# Fitting a helical minibinder to a DUF982 domain-containing protein

The surface that this binder covers on its target, a DUF982 domain-containing protein, is mostly helical. Leucines, methionines and a proline form a nonpolar patch, with aspartates and arginines alongside it and a loop at one edge. The binder is a helical miniprotein of 83 residues.

Target sequence: MPINQLLKGCERTPEEIELLNKAFDNALHLLGVLDRDDPLCRMVARDVIDICAAGTNDPRKIAKIAVERMGLR

Starting binder: SLELRVVVRAMRRVLRRIQREGRPPSREEVRDIIREVFREFGVEGVSEKEIDRIVNHIERRVHGFLKAEGLNNMAYVKEFFNQ

The predicted pose of the binder on its target:
Amino acid sequence: MPINQLLKGCERTPEEIELLNKAFDNALHLLGVLDRDDPLCRMVARDVIDICAAGTNDPRKIAKIAVERMGLR
Amino acid sequence: SLELRVVVRAMRRVLRRIQREGRPPSREEVRDIIREVFREFGVEGVSEKEIDRIVNHIERRVHGFLKAEGLNNMAYVKEFFNQ
């Protein structure tokens, strides 16, 4: 799980990790990325973590913002 | 949207090339990747201005990602993606 790998050694609650994984999954679905080994996945996971850290805590909103960042915004 | 699909497919190829070669492709290589992706979607007549906009975006996203992950050294880039 790219979220868990990027947060290795970081202090996060199980609830926060579940939120981030939900957002990550939603973002991959919206981007049409089916292969979890795709190198794009790590970039998306970083975006999801950063967006959550910036104060967005709804997984669907986080995913939407991550997808927007991947496009030309 | 078509633009998003083009960016995603092109970005995946750029990242795979970095993974394989341990270095980012040149700007012209990125432009060629974008042209190939447009052809694969059956889109013709894309202006060089639009291609350049997408190149700039991809280069910014990839550079920012590598910097954020601490992958400024090419040896680390190759090893990072092989994990």

At the outset, binder helix 1 lies against target D38, P39, L40 and M43. Helix 3 spans the surface from target L72 to R46, and helix 4 meets target P39 and R42.

All structures and outcomes here are computed predictions, and no binding was measured. Each step makes several replacements in the running best, which is initially the starting binder. Positions always refer to the binder.

## Step 1: R to A at position 5, R to L at position 61

Binder R5 has no steady contact, while R61 rests on target M43 and forms a salt bridge with D47. With both replaced, the modelled interface deteriorates. L61 touches target M70 instead, and binder M11 loses target L40. Leucine cannot pair with aspartate, a likely cause, though position 5 may contribute. Neither replacement is kept.

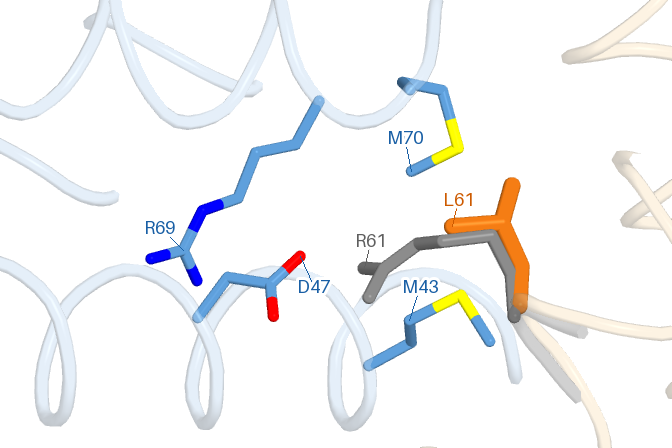
R to L at position 61, with the old side chain gray, the new one orange, and target M43, D47 and M70 blue. Each close-up shows one of several predicted models, with close polar atoms joined by dashes; the text counts only contacts that most of the models share.

## Step 2: L to V at position 4, L to T at position 15, F to I at position 81

Binder L4 touches target L31 and M70, L15 covers target P39, L40 and M43, and F81 also meets that proline. The variant underperforms badly in silico and is dropped. It cannot be placed reliably on the target. All three side chains shrink, so lost nonpolar coverage is a plausible cause.

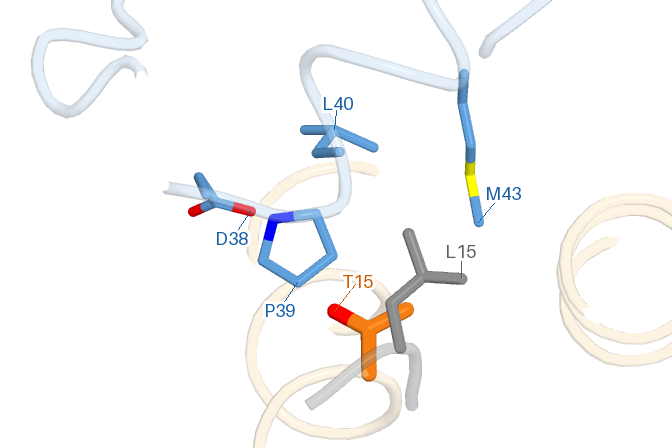
L to T at position 15, beside target P39, L40 and M43.

## Step 3: E to M at position 3, H to G at position 57

Binder E3 and H57 both touch target L72, and H57 hydrogen bonds to the backbone of target M70 and G71. The modelled interface is essentially unchanged in quality, and the running best stays. M3 has no lasting contact and G57 only grazes target L72. The histidine's bonds appear dispensable, perhaps offset as binder L4 shifts to target V67 and M11 reaches target M70.

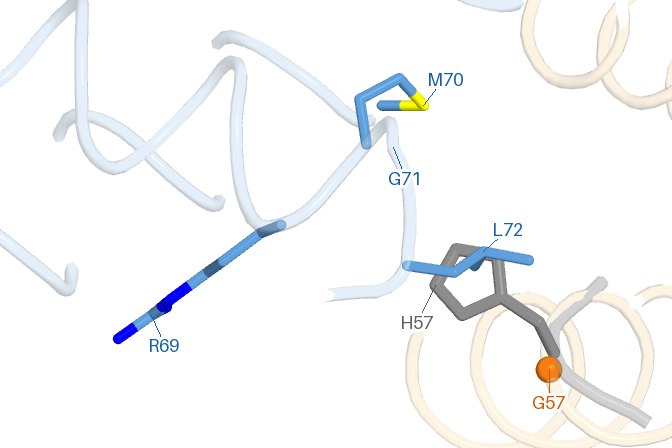
H to G at position 57, near target M70, G71 and L72.

## Step 4: L to M at position 4, E to F at position 69, F to E at position 80

Binder L4 lies on target L31 and M70, E69 pairs with target R46, and F80 leans on target R42. The modelled interface deteriorates sharply, so nothing is kept. M4 moves to target V67 and G71, F69 finds target L6, and E80 has no steady partner. Losing both a salt bridge and aromatic packing probably outweighs the new contacts.

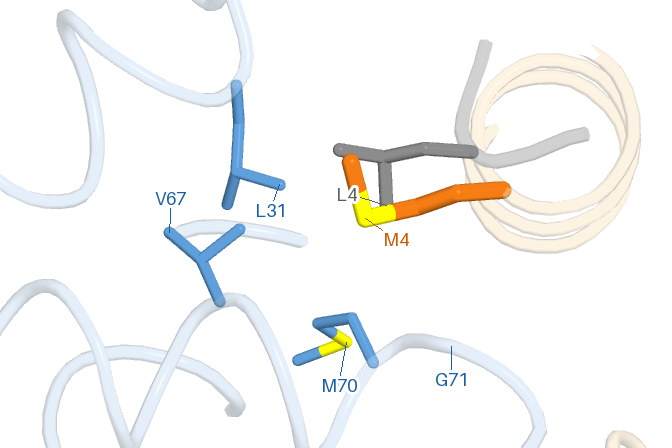
L to M at position 4, with target L31, V67, M70 and G71.

## Step 5: H to R at position 57, F to Y at position 65, F to E at position 80

Binder H57 bonds to the target backbone at M70 and G71, F65 spans target R42, M43 and R46, and F80 touches target R42. In silico this combination underperforms by a wide margin and is discarded. R57 bonds to the backbone of target L72, Y65 loses target R46, and E80 again sits idle. Glutamate at position 80 is a suspect shared with step 4, though it is never tested alone.

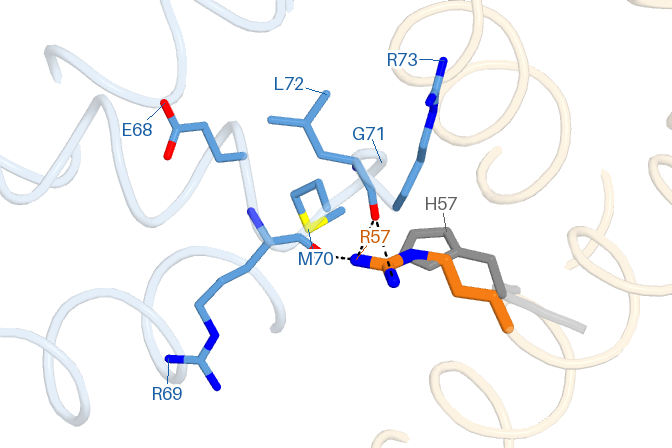
H to R at position 57, alongside target E68 through R73.

## Step 6: R to K at position 12, L to E at position 15

Binder R12 forms a salt bridge with target D38 and touches L40, while binder L15 covers target P39, L40 and M43. A steep deterioration of the modelled interface follows, leaving no dependable binding arrangement, and the pair is rejected. Lysine preserves the charge, so suspicion falls mainly on glutamate, which would be costly to bury on a nonpolar patch near an aspartate.

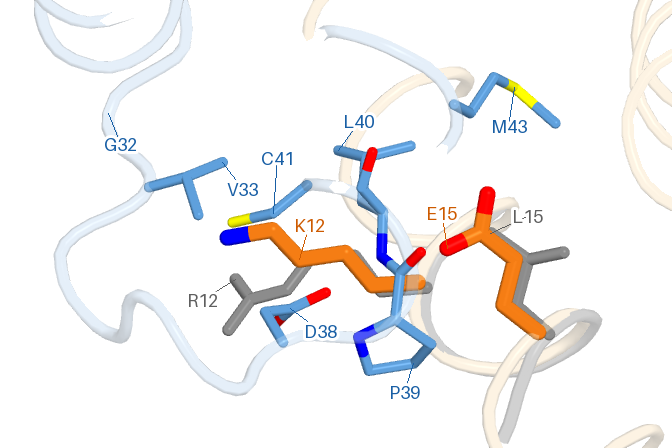
R to K at position 12 and L to E at position 15, overlaid on the earlier pose near target D38, P39, L40 and M43.

## Step 7: V to A at position 55, E to M at position 59

Both residues sit in binder helix 3 without steady target contact. The modelled interface improves, and this variant becomes the running best. Neither new side chain engages the target, although binder A68 now meets target R46. The contacts do not readily explain the gain. Alanine favors helices more than valine does, so an indirect effect is possible.

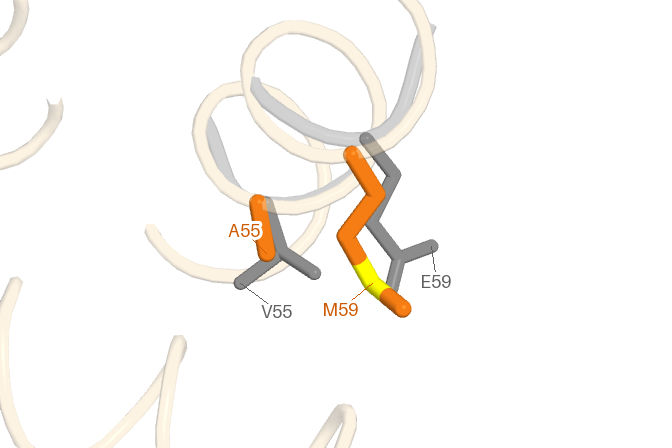
V to A at position 55 and E to M at position 59, with no target residue near enough to draw.

## Step 8: R to W at position 12, R to E at position 60, A to Q at position 68

Binder R12 pairs with target D38, R60 has no steady partner, and A68 touches target R46. The variant severely underperforms in silico and is set aside. Its placement is too uncertain to assign contacts. Tryptophan cannot supply the salt bridge and glutamine may crowd target R46, either of which could matter.

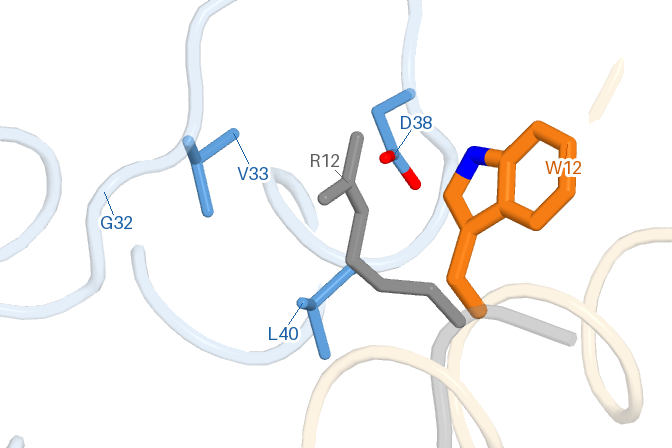
R to W at position 12, near target D38 and L40.

## Step 9: F to L at position 65, Y to E at position 76, E to R at position 79

Binder F65 now rests on target R42 and M43, while Y76 and E79 in binder helix 4 lack steady contacts. This variant outperforms the running best in silico and succeeds it. L65 fits against target M43 and R46, F80 gains target L6, and backbone hydrogen bonds link F80 and Q83 to target R42. Binder A68 loses its contact, and E69 loses a salt bridge to target R42. The smaller leucine may let helix 4 settle closer, but the three replacements cannot be separated.

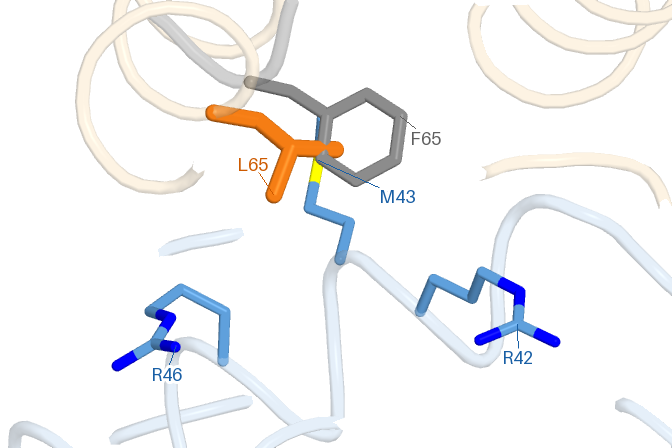
F to L at position 65, with target R42, M43 and R46.

## Step 10: E to L at position 50, M to A at position 74

Neither binder E50, in helix 3, nor M74, in helix 4, holds a target contact. The modelled interface improves, and both replacements are carried forward. L50 brushes target L72, binder I54 now presses against it, and A74 stays clear. Less polar surroundings may suit that target leucine, though the contact evidence is thin.

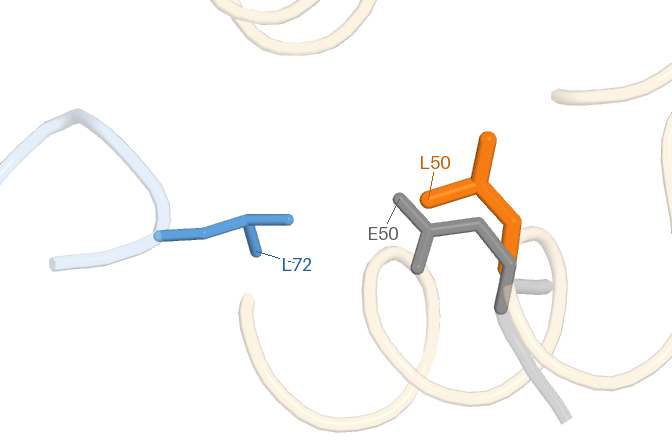
E to L at position 50, near target L72.

## Step 11: L to K at position 50, R to M at position 61

Binder L50 grazes target L72. R61 touches target M43, pairs with D47 and hydrogen bonds to the backbone of target R69. The variant underperforms in silico and is not kept. K50 makes no steady contact, while M61 lies against target M43, R69 and M70. Nonpolar packing seems a poor substitute for the arginine's polar bonds.

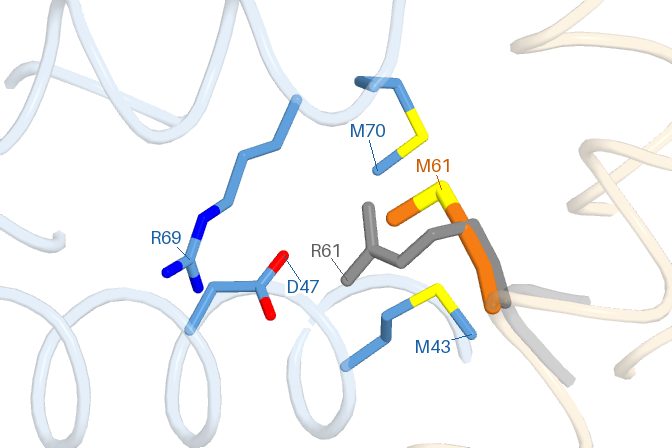
R to M at position 61, among target M43, D47, R69 and M70.

## Step 12: D to N at position 52, M to L at position 59, R to M at position 61

Of these helix 3 residues, only R61 engages the target, at M43, D47 and R69. The modelled interface deteriorates, leaving the running best in place. M61 packs as in step 11. All three variants that replace this arginine lose ground despite different companion replacements, which points to its salt bridge with target D47.

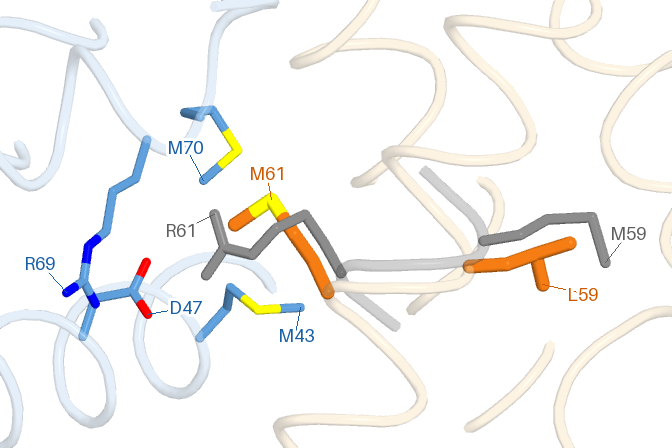
R to M at position 61 and M to L at position 59, with target M43, D47, R69 and M70.

## Step 13: R to L at position 12, E to A at position 69

Binder R12 and E69 form salt bridges with target D38 and R46, respectively. In silico the variant underperforms greatly, and it is dropped. L12 touches target D38 and P39, while A69 has no steady partner. The loss of both charge pairs is the likely cause, although the share of each is unknown.

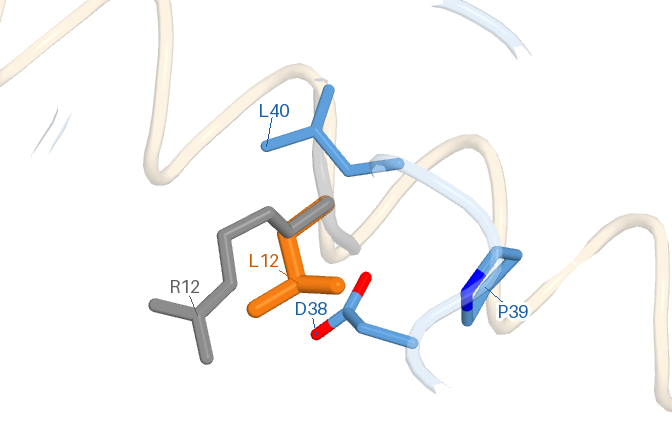
R to L at position 12, beside target D38, P39 and L40.

## Step 14: L to Y at position 15, E to D at position 69, Q to W at position 83

Binder L15 covers target P39, L40 and M43, E69 pairs with target R46, and the terminal Q83 has a backbone hydrogen bond with target R42. The modelled interface deteriorates drastically, and nothing is retained. No trustworthy placement emerges. Tyrosine may be too bulky for the patch, and aspartate too short to reach its partner.

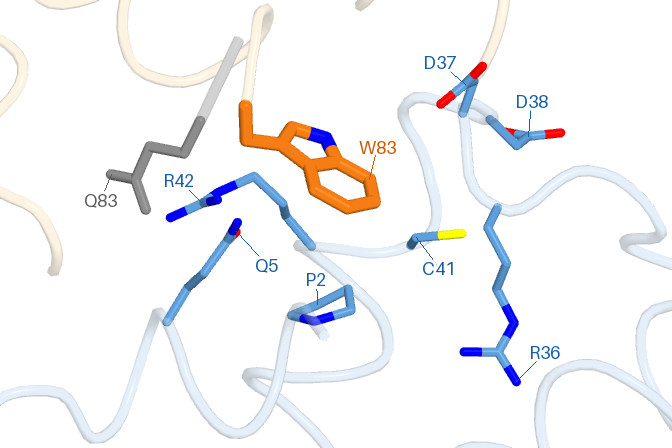
Q to W at position 83, near target Q5, D37 and R42.

## Step 15: E to L at position 3, A to M at position 74

Binder E3 only skims target L72, and A74 has no steady contact. The variant performs about level with the running best in silico and is not adopted. L3 settles on target L72 as binder I54 leaves it, possibly an even trade. Restoring M74 has no evident cost, hinting that position 50 matters more in step 10.

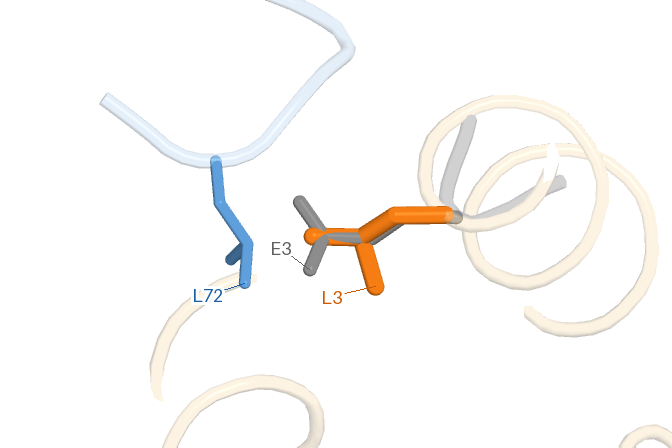
E to L at position 3, beside target L72.

## Step 16: M to D at position 11, E to W at position 69

Binder M11 nestles among target L40, M43 and M70, and E69 pairs with target R46. The modelled interface deteriorates severely, and the variant is discarded. The binder finds no well-defined position. Aspartate would bury a charge among nonpolar side chains and tryptophan cannot form the salt bridge, so both may contribute.

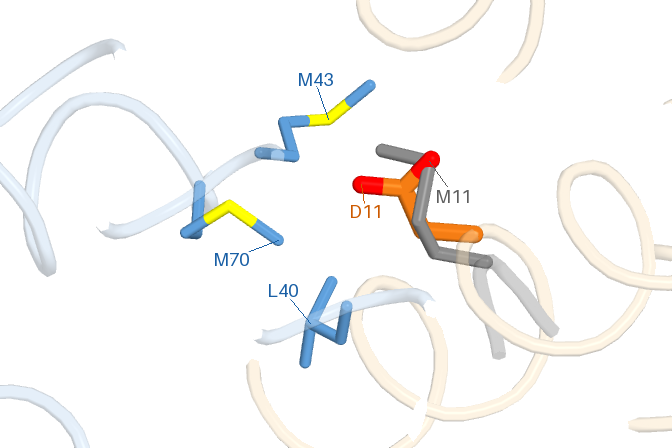
M to D at position 11, among target L40, M43 and M70.

## Step 17: Q to K at position 19, R to K at position 53

Binder Q19 and R53 make glancing contact with target P39 and L72, respectively. The modelled interface holds steady, and the running best remains. K19 grazes target D37, and K53 lies against target L72. These peripheral sites probably tolerate an exchange of long polar side chains.

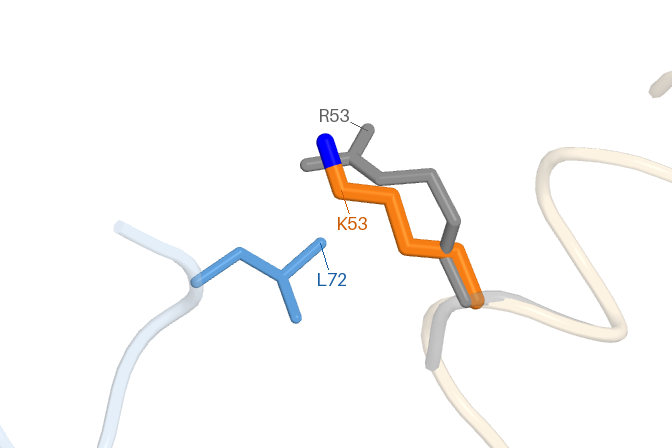
R to K at position 53, next to target L72.

## The resulting design

The overall best is the design from step 10, which far outperforms the start in silico and has a confidently predicted interface. It carries the new binder residues L50, A55, M59, L65, A74, E76 and R79.

Final binder: SLELRVVVRAMRRVLRRIQREGRPPSREEVRDIIREVFREFGVEGVSEKLIDRIANHIMRRVHGLLKAEGLNNAAEVKRFFNQ

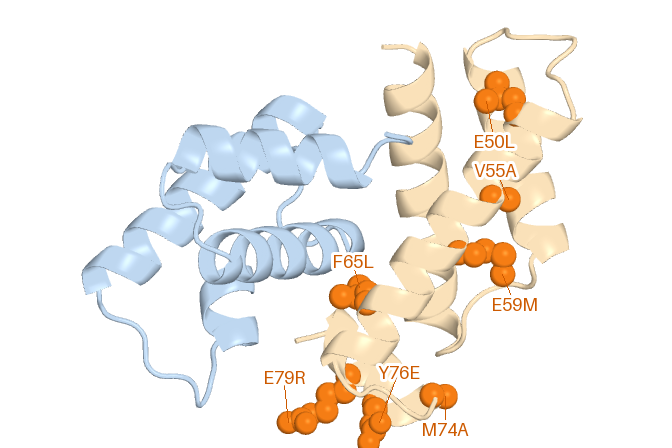
The final complex, with the target pale blue, the binder pale orange, and side chains that differ from the start as orange spheres.

## What this target wants from a binder

The predictions favor a nonpolar center bordered by complementary charges. Binder M11, L15 and L65 supply medium-sized hydrophobic side chains around target M43. Arginines at positions 12 and 61 pair with target D38 and D47, and glutamate at position 69 pairs with target R46. Binder R16 also pairs with target D38, though it is never varied. Aromatic F80 and F81 extend the coverage over target L6, R42 and P39.

The edge around target L72 appears more tolerant, and most retained replacements lie outside direct contact, so supporting positions are worth exploring. Because replacements come in groups, individual roles remain inferences. On that evidence, the predictions favor keeping acidic residues away from positions 11, 15 and 80, avoiding smaller polar or bulkier side chains at position 15, and preserving the salt bridges at positions 12, 61 and 69 rather than trading them for nonpolar contact.